Client: The target is a PRC-barrel domain containing protein from Halobacteriales, possibly one domain of a longer chain, and the binder is a nanobody. Numbers simply count along each chain as shown.

Target: MASDANITESDEGKNVVGSGGNDIGRVVEVSGGQAHVEPDPDISDTVMSKLGWGSRSEDSFPLDESDIDTVTDNEIRLRSL

Starting nanobody: QVQLQESGGGLVQAGGSLRLSCTASGRTFRVYDMGWFRQAPGKEREFVATVNRNGDSTDYADSVKGRFTISRDNAKNTVYLQMNSLKPEDTAVYYCAARIFSSSNSPGRYQYWGQGTQVTVSS

In silico complex, binder last:
């Protein structure tokens, strides 16, 4: 059984949600144990900035493991947002 | 980013059938929800059908329910639109589209679009 913080390719396609359940994005690729997330088109600039996702010209962004609270069968929930 | 290309359009007689395909390249197809839209001359682009990333949830515009079926084959990076009992009113450019959310509160929002394929239904 993998640890809660270990991201694998089986996590591709999972929704990424904030601590209150708000939509953040979707995992579109896992490479080297790192999830790459395409942001929700409605995501606020404030949330983008807090995640270190600086430019909307990029299609996807790496999700820092330090931002992850839990990984379930259906979603990745972030610690605070 | 994902790139989409439609095929299978053409001329067909009213009452006939046609199957459209849309092949994705680039980012992993299986993570996207997919949809079909259409645009007739002088009209706004309208929703036709959508299927979620797993293929187990679909929705249709009222005008096509019972006649059109959306499906997907994630192993082939392809989404299909089976169109039966075609009517002249179905004449349009048909567009394949992709979005990243099945749980979003923003219905109908699609981020990636194909170039379209013409379907012409003659009476």
């Amino acid at each position: 059984m993998a640890s809660d913080a270990n991201i694998t390719e089986s996590d591709e396609g999972k929704n990424v949600v904030g601590s209150g359940g708000n939509d953040i994005g979707r995992v579109v690729e896992v490479s080297g144990g790192q999830a790459h997330v395409e942001p929700d088109p409605d995501i606020s600039d404030t949330v983008m900035s807090k995640l270190g996702w600086g430019s909307r010209s990029e299609d996807s962004f790496p999700l820092d493991e330090s931002d992850i609270d839990t990984v379930t069968d259906n979603e990745i929930r972030l610690r605070s947002l | 980013q994902v790139q989409l290309q439609e095929s299978g359009g053409g001329l067909v007689q009213a009452g006939g059938s046609l199957r459209l395909s849309c092949t994705a390249s680039g980012r992993t197809f299986r993570v996207y929800d997919m949809g079909w839209f259409r645009q007739a001359p002088g009209k706004e682009r309208e929703f036709v059908a959508t299927v979620n990333r797993n293929g187990d949830s679909t929705d249709y515009a009222d005008s096509v329910k019972g006649r059109f079926t959306i499906s997907r084959d994630n192993a082939k990076n392809t989404v299909y639109l089976q169109m039966n009992s075609l009517k002249p009113e179905d004449t349009a450019v048909y567009y394949c589209a992709a979005r990243i959310f099945s749980s979003s509160n923003s219905p109908g929002r699609y981020q990636y679009w194909g170039q379209g394929t013409q379907v012409t239904v003659s009476s």

What does the site look like?

Consultant: It is a strand-rich face with loops at its edges. The strands carry Gly13, Val16, Val28 and Ile24, along with Arg26, Glu29 and Glu38. The loops add many acids: Glu12, Asp23, Asp40, Asp42, Glu58 and Asp59, with Pro41 among them. Every structure and every binding outcome we discuss is computed, not measured.

Client: The first mutant has four swaps: valine 31 to phenylalanine and tyrosine 32 to histidine in CDR1, arginine 53 to tryptophan in CDR2, and phenylalanine 101 to methionine in CDR3. How does it fare?

Consultant: It is predicted to be advantageous and becomes the incumbent. The start has no trustworthy modelled pose, so there are no old contacts to compare. In the mutant, Phe31 packs against the target's Glu12, Gly13 and Val28, and its backbone hydrogen-bonds to Arg26. His32 hydrogen-bonds to Glu38, Trp53 covers Gly13 and Arg26, and Met101 lies against Asn15, Asp23 and Gly25. Large, partly nonpolar side chains plausibly suit this face, but the four swaps cannot be ranked.

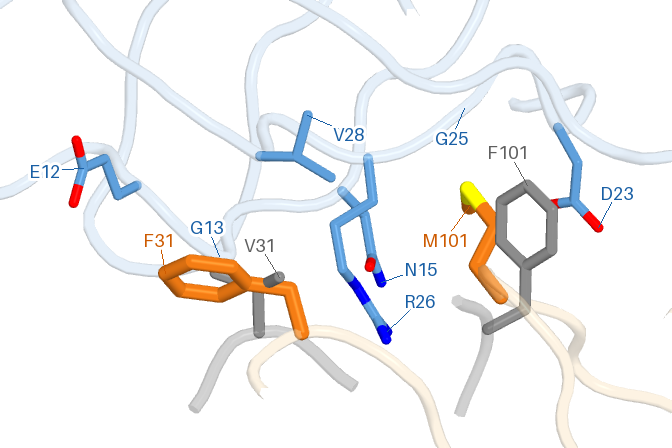
Valine 31 to phenylalanine and phenylalanine 101 to methionine, with old side chains gray, new ones orange and target residues, including Gly13, Asp23 and Val28, blue. Dashes in these pictures mark polar contacts in a single prediction; a bond that most other predictions lack is treated as absent in the text.

Client: Next, on that incumbent, arginine 27 to leucine in CDR1.

Consultant: This mutant is inferior by the score, so the incumbent stays. Arg27 forms a salt bridge with the target's Glu38, while Leu27 finds no steady partner. The likely reason is charge: leucine cannot answer an acid.

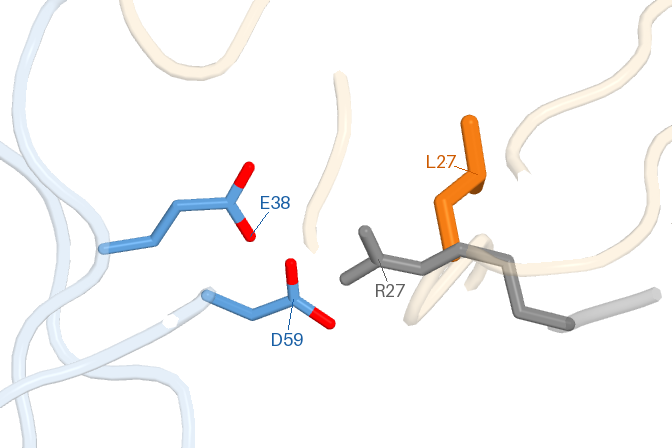
Arginine 27 to leucine, shown with target residues Glu38 and Asp59.

Client: Then a triple: aspartate 33 to glutamine in CDR1, with isoleucine 100 to leucine and arginine 109 to leucine in CDR3.

Consultant: Predicted affinity is far lower, and the swaps are dropped. In the incumbent, Asp33 pairs with the target's Arg26, Ile100 packs on Arg26 and Glu38 while its backbone hydrogen-bonds to Arg26, and Arg109 bridges to Asp40 and Asp42. The mutant has no reliable modelled pose. Two charged side chains disappear at once, which may well contribute, but the blame cannot be divided.

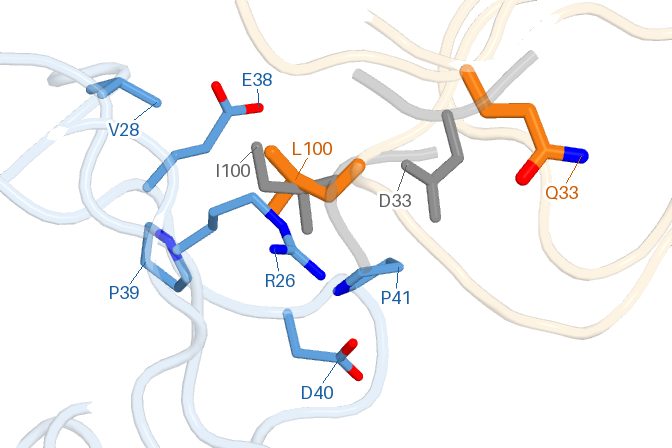
Isoleucine 100 to leucine and aspartate 33 to glutamine, near target residues Arg26, Glu38 and Asp40.

Client: Another CDR3 triple: methionine 101 to asparagine, glutamine 111 to methionine, tyrosine 112 to lysine.

Consultant: Strongly damaging, by prediction; the incumbent holds. Met101 had packed on the target's Asn15, Asp23 and Gly25, Gln111 on Pro41, and Tyr112 had hydrogen-bonded to Glu38. None of this survives in a pose the model trusts. Asparagine is smaller and more polar than methionine, so lost packing is a fair suspicion, though no swap is tested alone.

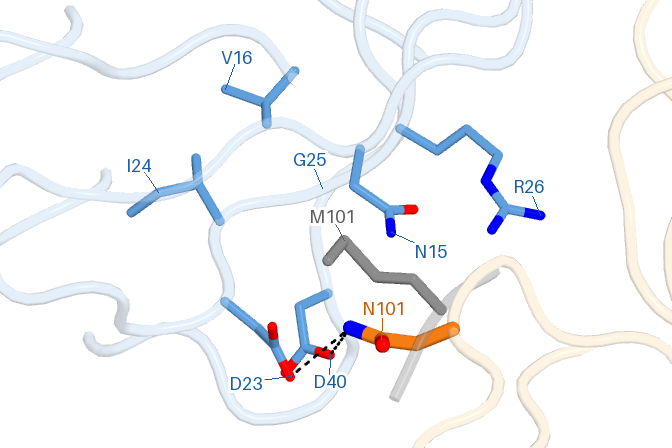
Methionine 101 to asparagine, with Asn15, Asp23 and Gly25 among the target residues drawn.

Client: What about arginine 109 to lysine alone, in CDR3?

Consultant: It is predicted to be tolerated, scoring about level with the incumbent, which is kept. Arg109 bridges to the target's Asp40 and Asp42, whereas Lys109 keeps only the Asp42 bridge. Both side chains are positively charged, which probably explains the small effect.

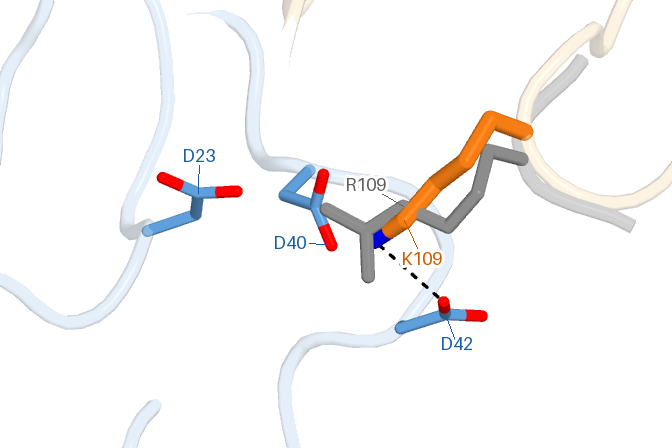
Arginine 109 to lysine, beside target residues Asp23, Asp40 and Asp42.

Client: And its neighbor, glycine 108 to aspartate?

Consultant: Also tolerated in the prediction, with no real change and no change of incumbent. Neither Gly108 nor Asp108 makes steady contact with the target, so the position appears to sit outside the interface.

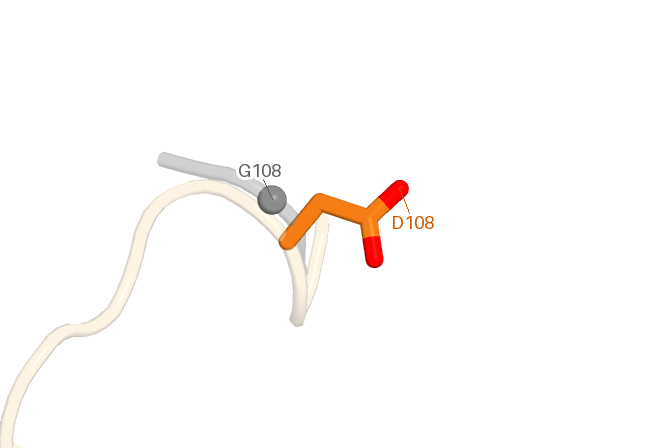
Glycine 108 to aspartate, with no target residue close enough to be drawn.

Client: Back to CDR1, with phenylalanine 31 to threonine as the only swap.

Consultant: Predicted affinity is lower, and the incumbent stays. Phe31 packs on the target's Glu12, Gly13 and Val28, and its backbone hydrogen-bonds to Arg26. With Thr31 the model gives no dependable pose. Threonine is smaller and more polar, so it probably cannot fill the same space.

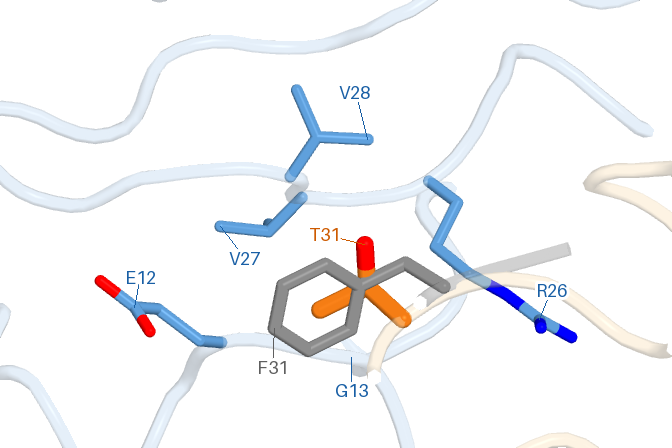
Phenylalanine 31 to threonine, among target residues Glu12, Gly13, Arg26 and Val28.

Client: Would leucine at 31 be different? It is at least greasy.

Consultant: Leucine 31 is predicted to be strongly damaging, a larger drop than threonine's, and the incumbent stands. The same contacts with the target's Glu12, Gly13, Val28 and Arg26 are at stake, and again no credible pose emerges. Since leucine is nonpolar too, grease alone seems insufficient; the flat aromatic ring may be what matters.

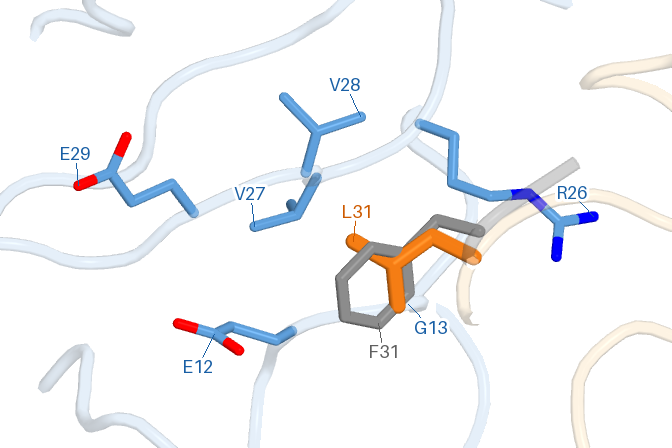
Phenylalanine 31 to leucine, among target residues Gly13, Arg26 and Val28.

Client: Now CDR2: tryptophan 53 to histidine, alone.

Consultant: This mutant is superior by the score and becomes the incumbent. Trp53 packs on the target's Gly13 and Arg26 and hydrogen-bonds to Gly13's backbone. His53 gives up Gly13 but both packs on and hydrogen-bonds to Arg26. Elsewhere, the nanobody's Arg27 moves its salt bridge from Glu38 to Glu29, Thr28 begins packing on Val28, the Gln1 backbone hydrogen-bonds to Asp59, and the Ile100 backbone loses its hydrogen bond to Arg26. With contacts both gained and lost, they don't clearly account for the preference.

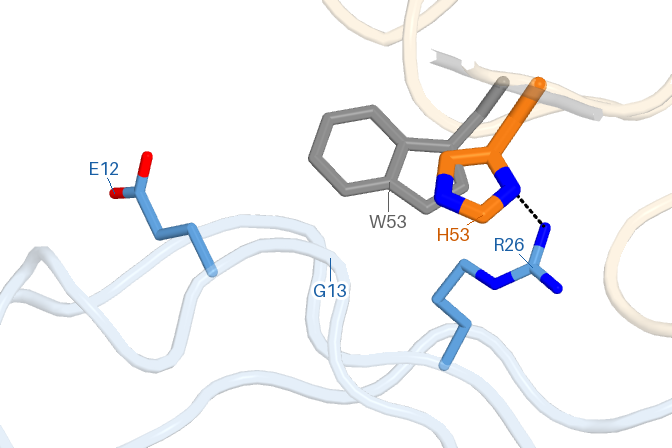
Tryptophan 53 to histidine, near target residues Glu12, Gly13 and Arg26.

Client: On that incumbent, three swaps: threonine 28 to tyrosine in CDR1, histidine 53 back to tryptophan in CDR2, serine 102 to glycine in CDR3.

Consultant: Predicted to be advantageous, so this triple is carried forward as the incumbent. Thr28 touches only the target's Val28; Tyr28 packs on Val28, Asp59 and Ser60 and hydrogen-bonds to Glu29 and Ser60. Trp53 again covers Gly13 and Arg26. Ser102 had only slight contact with Asp23 and Arg26, and Gly102 has none that lasts. The Ile100 backbone regains its bond to Arg26, while the nanobody's Arg99 loses its contacts with Asp40, Pro41 and Asp42. Tyrosine's ring and hydroxyl plausibly help at 28, but the triple doesn't isolate them.

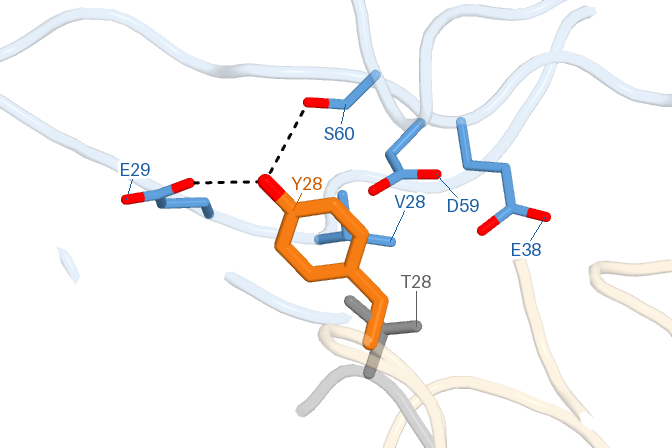
Threonine 28 to tyrosine, with target residues Val28, Glu29, Asp59 and Ser60.

Client: Arginine 109 again, this time to serine. In this incumbent, what does the arginine do?

Consultant: It bridges to three target acids, Asp23, Asp40 and Asp42. Even so, the serine mutant is superior by the score and becomes the incumbent. Ser109 makes no steady contact itself, but the nanobody's Gln111 gains a hydrogen bond to Asp42 and Tyr112 now packs on Pro41, while the Gln1 backbone loses its bond to Asp59. Perhaps the smaller side chain leaves room for its neighbors; the contacts alone don't prove it.

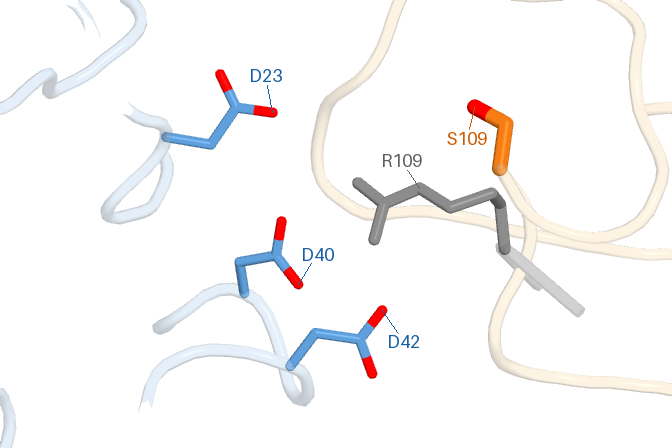
Arginine 109 to serine, beside target residues Asp23, Asp40 and Asp42.

Client: Four swaps follow: arginine 30 to tyrosine and phenylalanine 31 to tyrosine in CDR1, isoleucine 100 to valine and tyrosine 112 to phenylalanine in CDR3.

Consultant: Far inferior by the score, so none is kept. At stake are Arg30's salt bridge with the target's Glu12, Phe31's packing on Glu12, Gly13, Arg26 and Val28, Ile100's packing on Arg26, Glu38 and Asp40, and Tyr112's contact with Pro41. The mutant's pose is too uncertain to read. Losing Arg30's charge opposite an acid is one plausible cost, but the swaps came together.

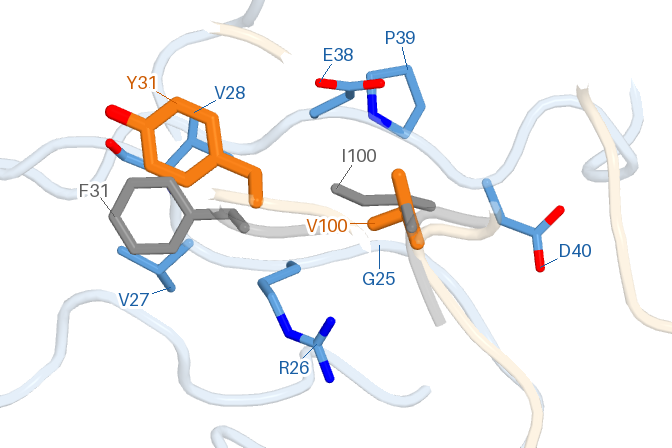
Phenylalanine 31 to tyrosine and isoleucine 100 to valine, the mutant laid onto the earlier pose, near target residues Arg26, Val28 and Glu38.

Client: Another four: tyrosine 28 to threonine and histidine 32 to tyrosine in CDR1, tryptophan 53 to leucine in CDR2, glutamine 111 to arginine in CDR3.

Consultant: Predicted affinity is lower, and the incumbent remains. The modelled pose shifts. Thr28 loses Tyr28's contacts with the target's Val28, Glu29, Asp59 and Ser60, and Leu53 only grazes Arg26, where Trp53 packs on it and on Gly13. Tyr32 keeps the hydrogen bond to Glu38 and adds packing. Arg111 leaves Pro41 and Asp42 for Asp59 and the backbone of Glu58. The nanobody's Arg27 and Arg30 also lose their salt bridges with Glu29 and Glu12. Fewer aromatic and charged contacts may explain the drop, without singling out a swap.

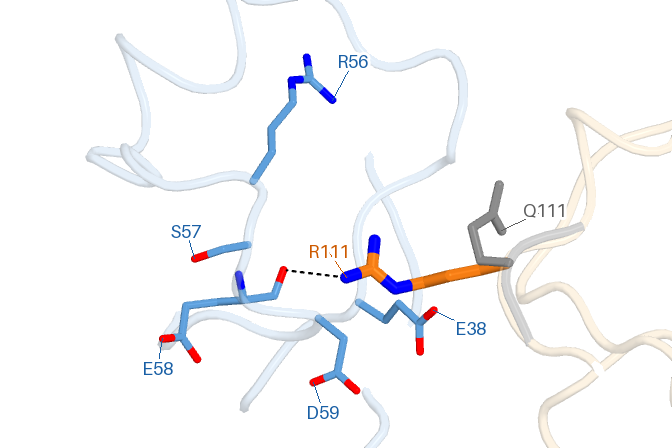
Glutamine 111 to arginine, the old binder laid onto the new pose, near target residues Glu58 and Asp59.

Client: And arginine 27 to lysine, tyrosine 28 to tryptophan and phenylalanine 31 to glycine in CDR1, with tryptophan 53 to tyrosine in CDR2?

Consultant: Strongly damaging in the prediction; the incumbent is unchanged. Arg27's salt bridge with the target's Glu29, Tyr28's contacts around Val28 and Ser60, Phe31's packing and Trp53's cover over Gly13 and Arg26 are all in play, and the model offers no firm pose to replace them. Glycine has no side chain to fill Phe31's place, a likely contributor, but the other three remain unresolved.

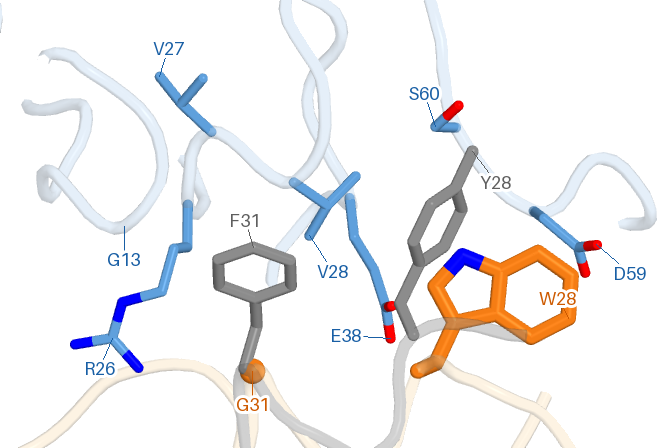
Tyrosine 28 to tryptophan and phenylalanine 31 to glycine, the mutant laid onto the earlier pose, near target residues Gly13, Val28 and Ser60.

Client: Try arginine 27 to lysine and histidine 32 to leucine in CDR1, plus isoleucine 100 to valine in CDR3.

Consultant: Predicted affinity is much lower, and the swaps are discarded. The incumbent's Arg27 bridges to the target's Glu29, His32 hydrogen-bonds to Glu38, and Ile100 packs on Arg26, Glu38 and Asp40. No settled pose replaces these. Leucine's side chain cannot hydrogen-bond to Glu38, which may matter, but the conservative swaps at 27 and 100 cannot be cleared or blamed.

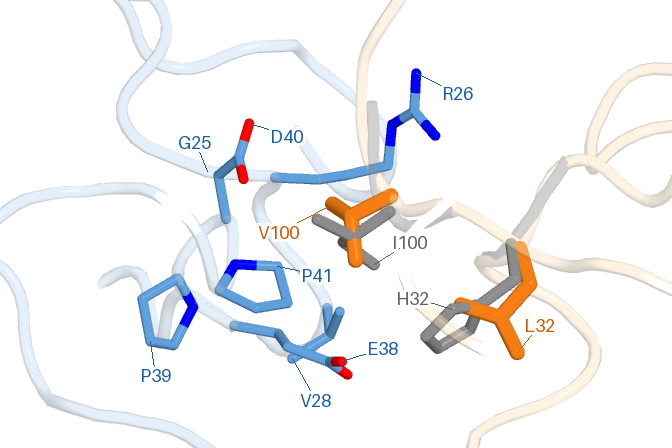
Isoleucine 100 to valine and histidine 32 to leucine, the mutant laid onto the earlier pose, near target residues Arg26, Glu38 and Asp40.

Client: Next, three in CDR1: arginine 27 to phenylalanine, histidine 32 to arginine, aspartate 33 to tyrosine.

Consultant: This mutant is far inferior by the score, and the incumbent stays. Arg27's salt bridge with the target's Glu29 and Asp33's with Arg26 both depend on charges that the new side chains lack, a reasonable explanation for much of the loss. Arg32 could in principle suit Glu38, where His32 hydrogen-bonds, but without a confident pose its effect is unknown.

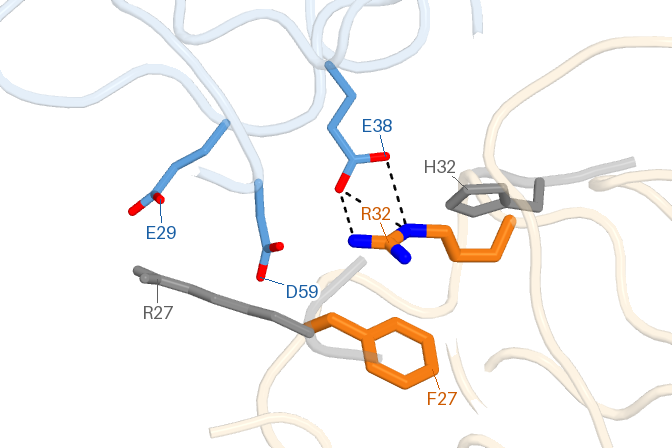
Histidine 32 to arginine and arginine 27 to phenylalanine, near target residues Glu29, Glu38 and Asp59.

Client: And glycine 102 to methionine in CDR3?

Consultant: Inferior by the score, so glycine is retained. Gly102 makes only marginal contact with the target's Asp23, and Met102 finds nothing steady. Arg99 gains contacts with Asp40 and Pro41, but Phe31 loses its packing on Arg26, and Ile100 and Met101 lose theirs on Asp40. A bulky side chain with no partner of its own may be disturbing its neighbors.

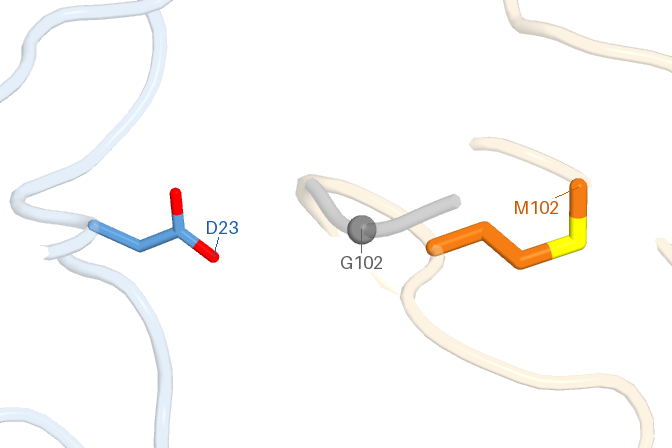
Glycine 102 to methionine, near target residue Asp23.

Client: So which design stands at the end?

Consultant: The arginine 109 to serine mutant, predicted to be far superior to the start, with a confident modelled interface.

Final nanobody: QVQLQESGGGLVQAGGSLRLSCTASGRYFRFHDMGWFRQAPGKEREFVATVNWNGDSTDYADSVKGRFTISRDNAKNTVYLQMNSLKPEDTAVYYCAARIMGSSNSPGSYQYWGQGTQVTVSS

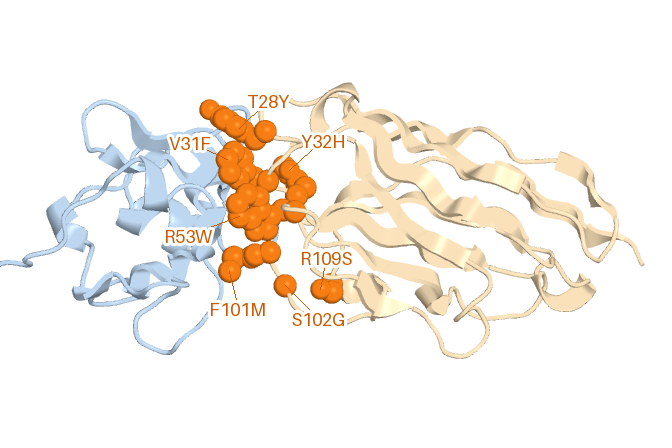
The whole final complex, target pale blue and nanobody pale orange, with side chains that differ from the start as orange spheres.

Client: What does this target want from a binder?

Consultant: The predictions favor an aromatic anchor in CDR1 first. Phe31 has the clearest support, since threonine and leucine each fail alone; tyrosine there was tried only in a losing group. Position 53 favors a large aromatic: tryptophan and histidine both appear in improved designs, so the choice between them is open. Tyr28 looks useful beside Val28, Asp59 and Ser60, though it arrived with other swaps.

Charge should match the target. Arg27 faces Glu29, and leucine there is inferior alone; lysine remains unsettled. Arg30 opposite Glu12 and Asp33 opposite Arg26 look worth keeping, as does a hydrogen-bonding side chain at 32 for Glu38, but those swaps were tested only in groups.

In CDR3, the predictions favor nonpolar Ile100 and Met101, with Gln111 and Tyr112 near Pro41, again on grouped evidence. Position 102 is better small than as methionine. Position 109 is a caution: lysine is tolerated and serine is superior, so a salt bridge in the model does not guarantee a gain. Avoid trimming Phe31, removing Arg27's charge, or adding bulk at 102.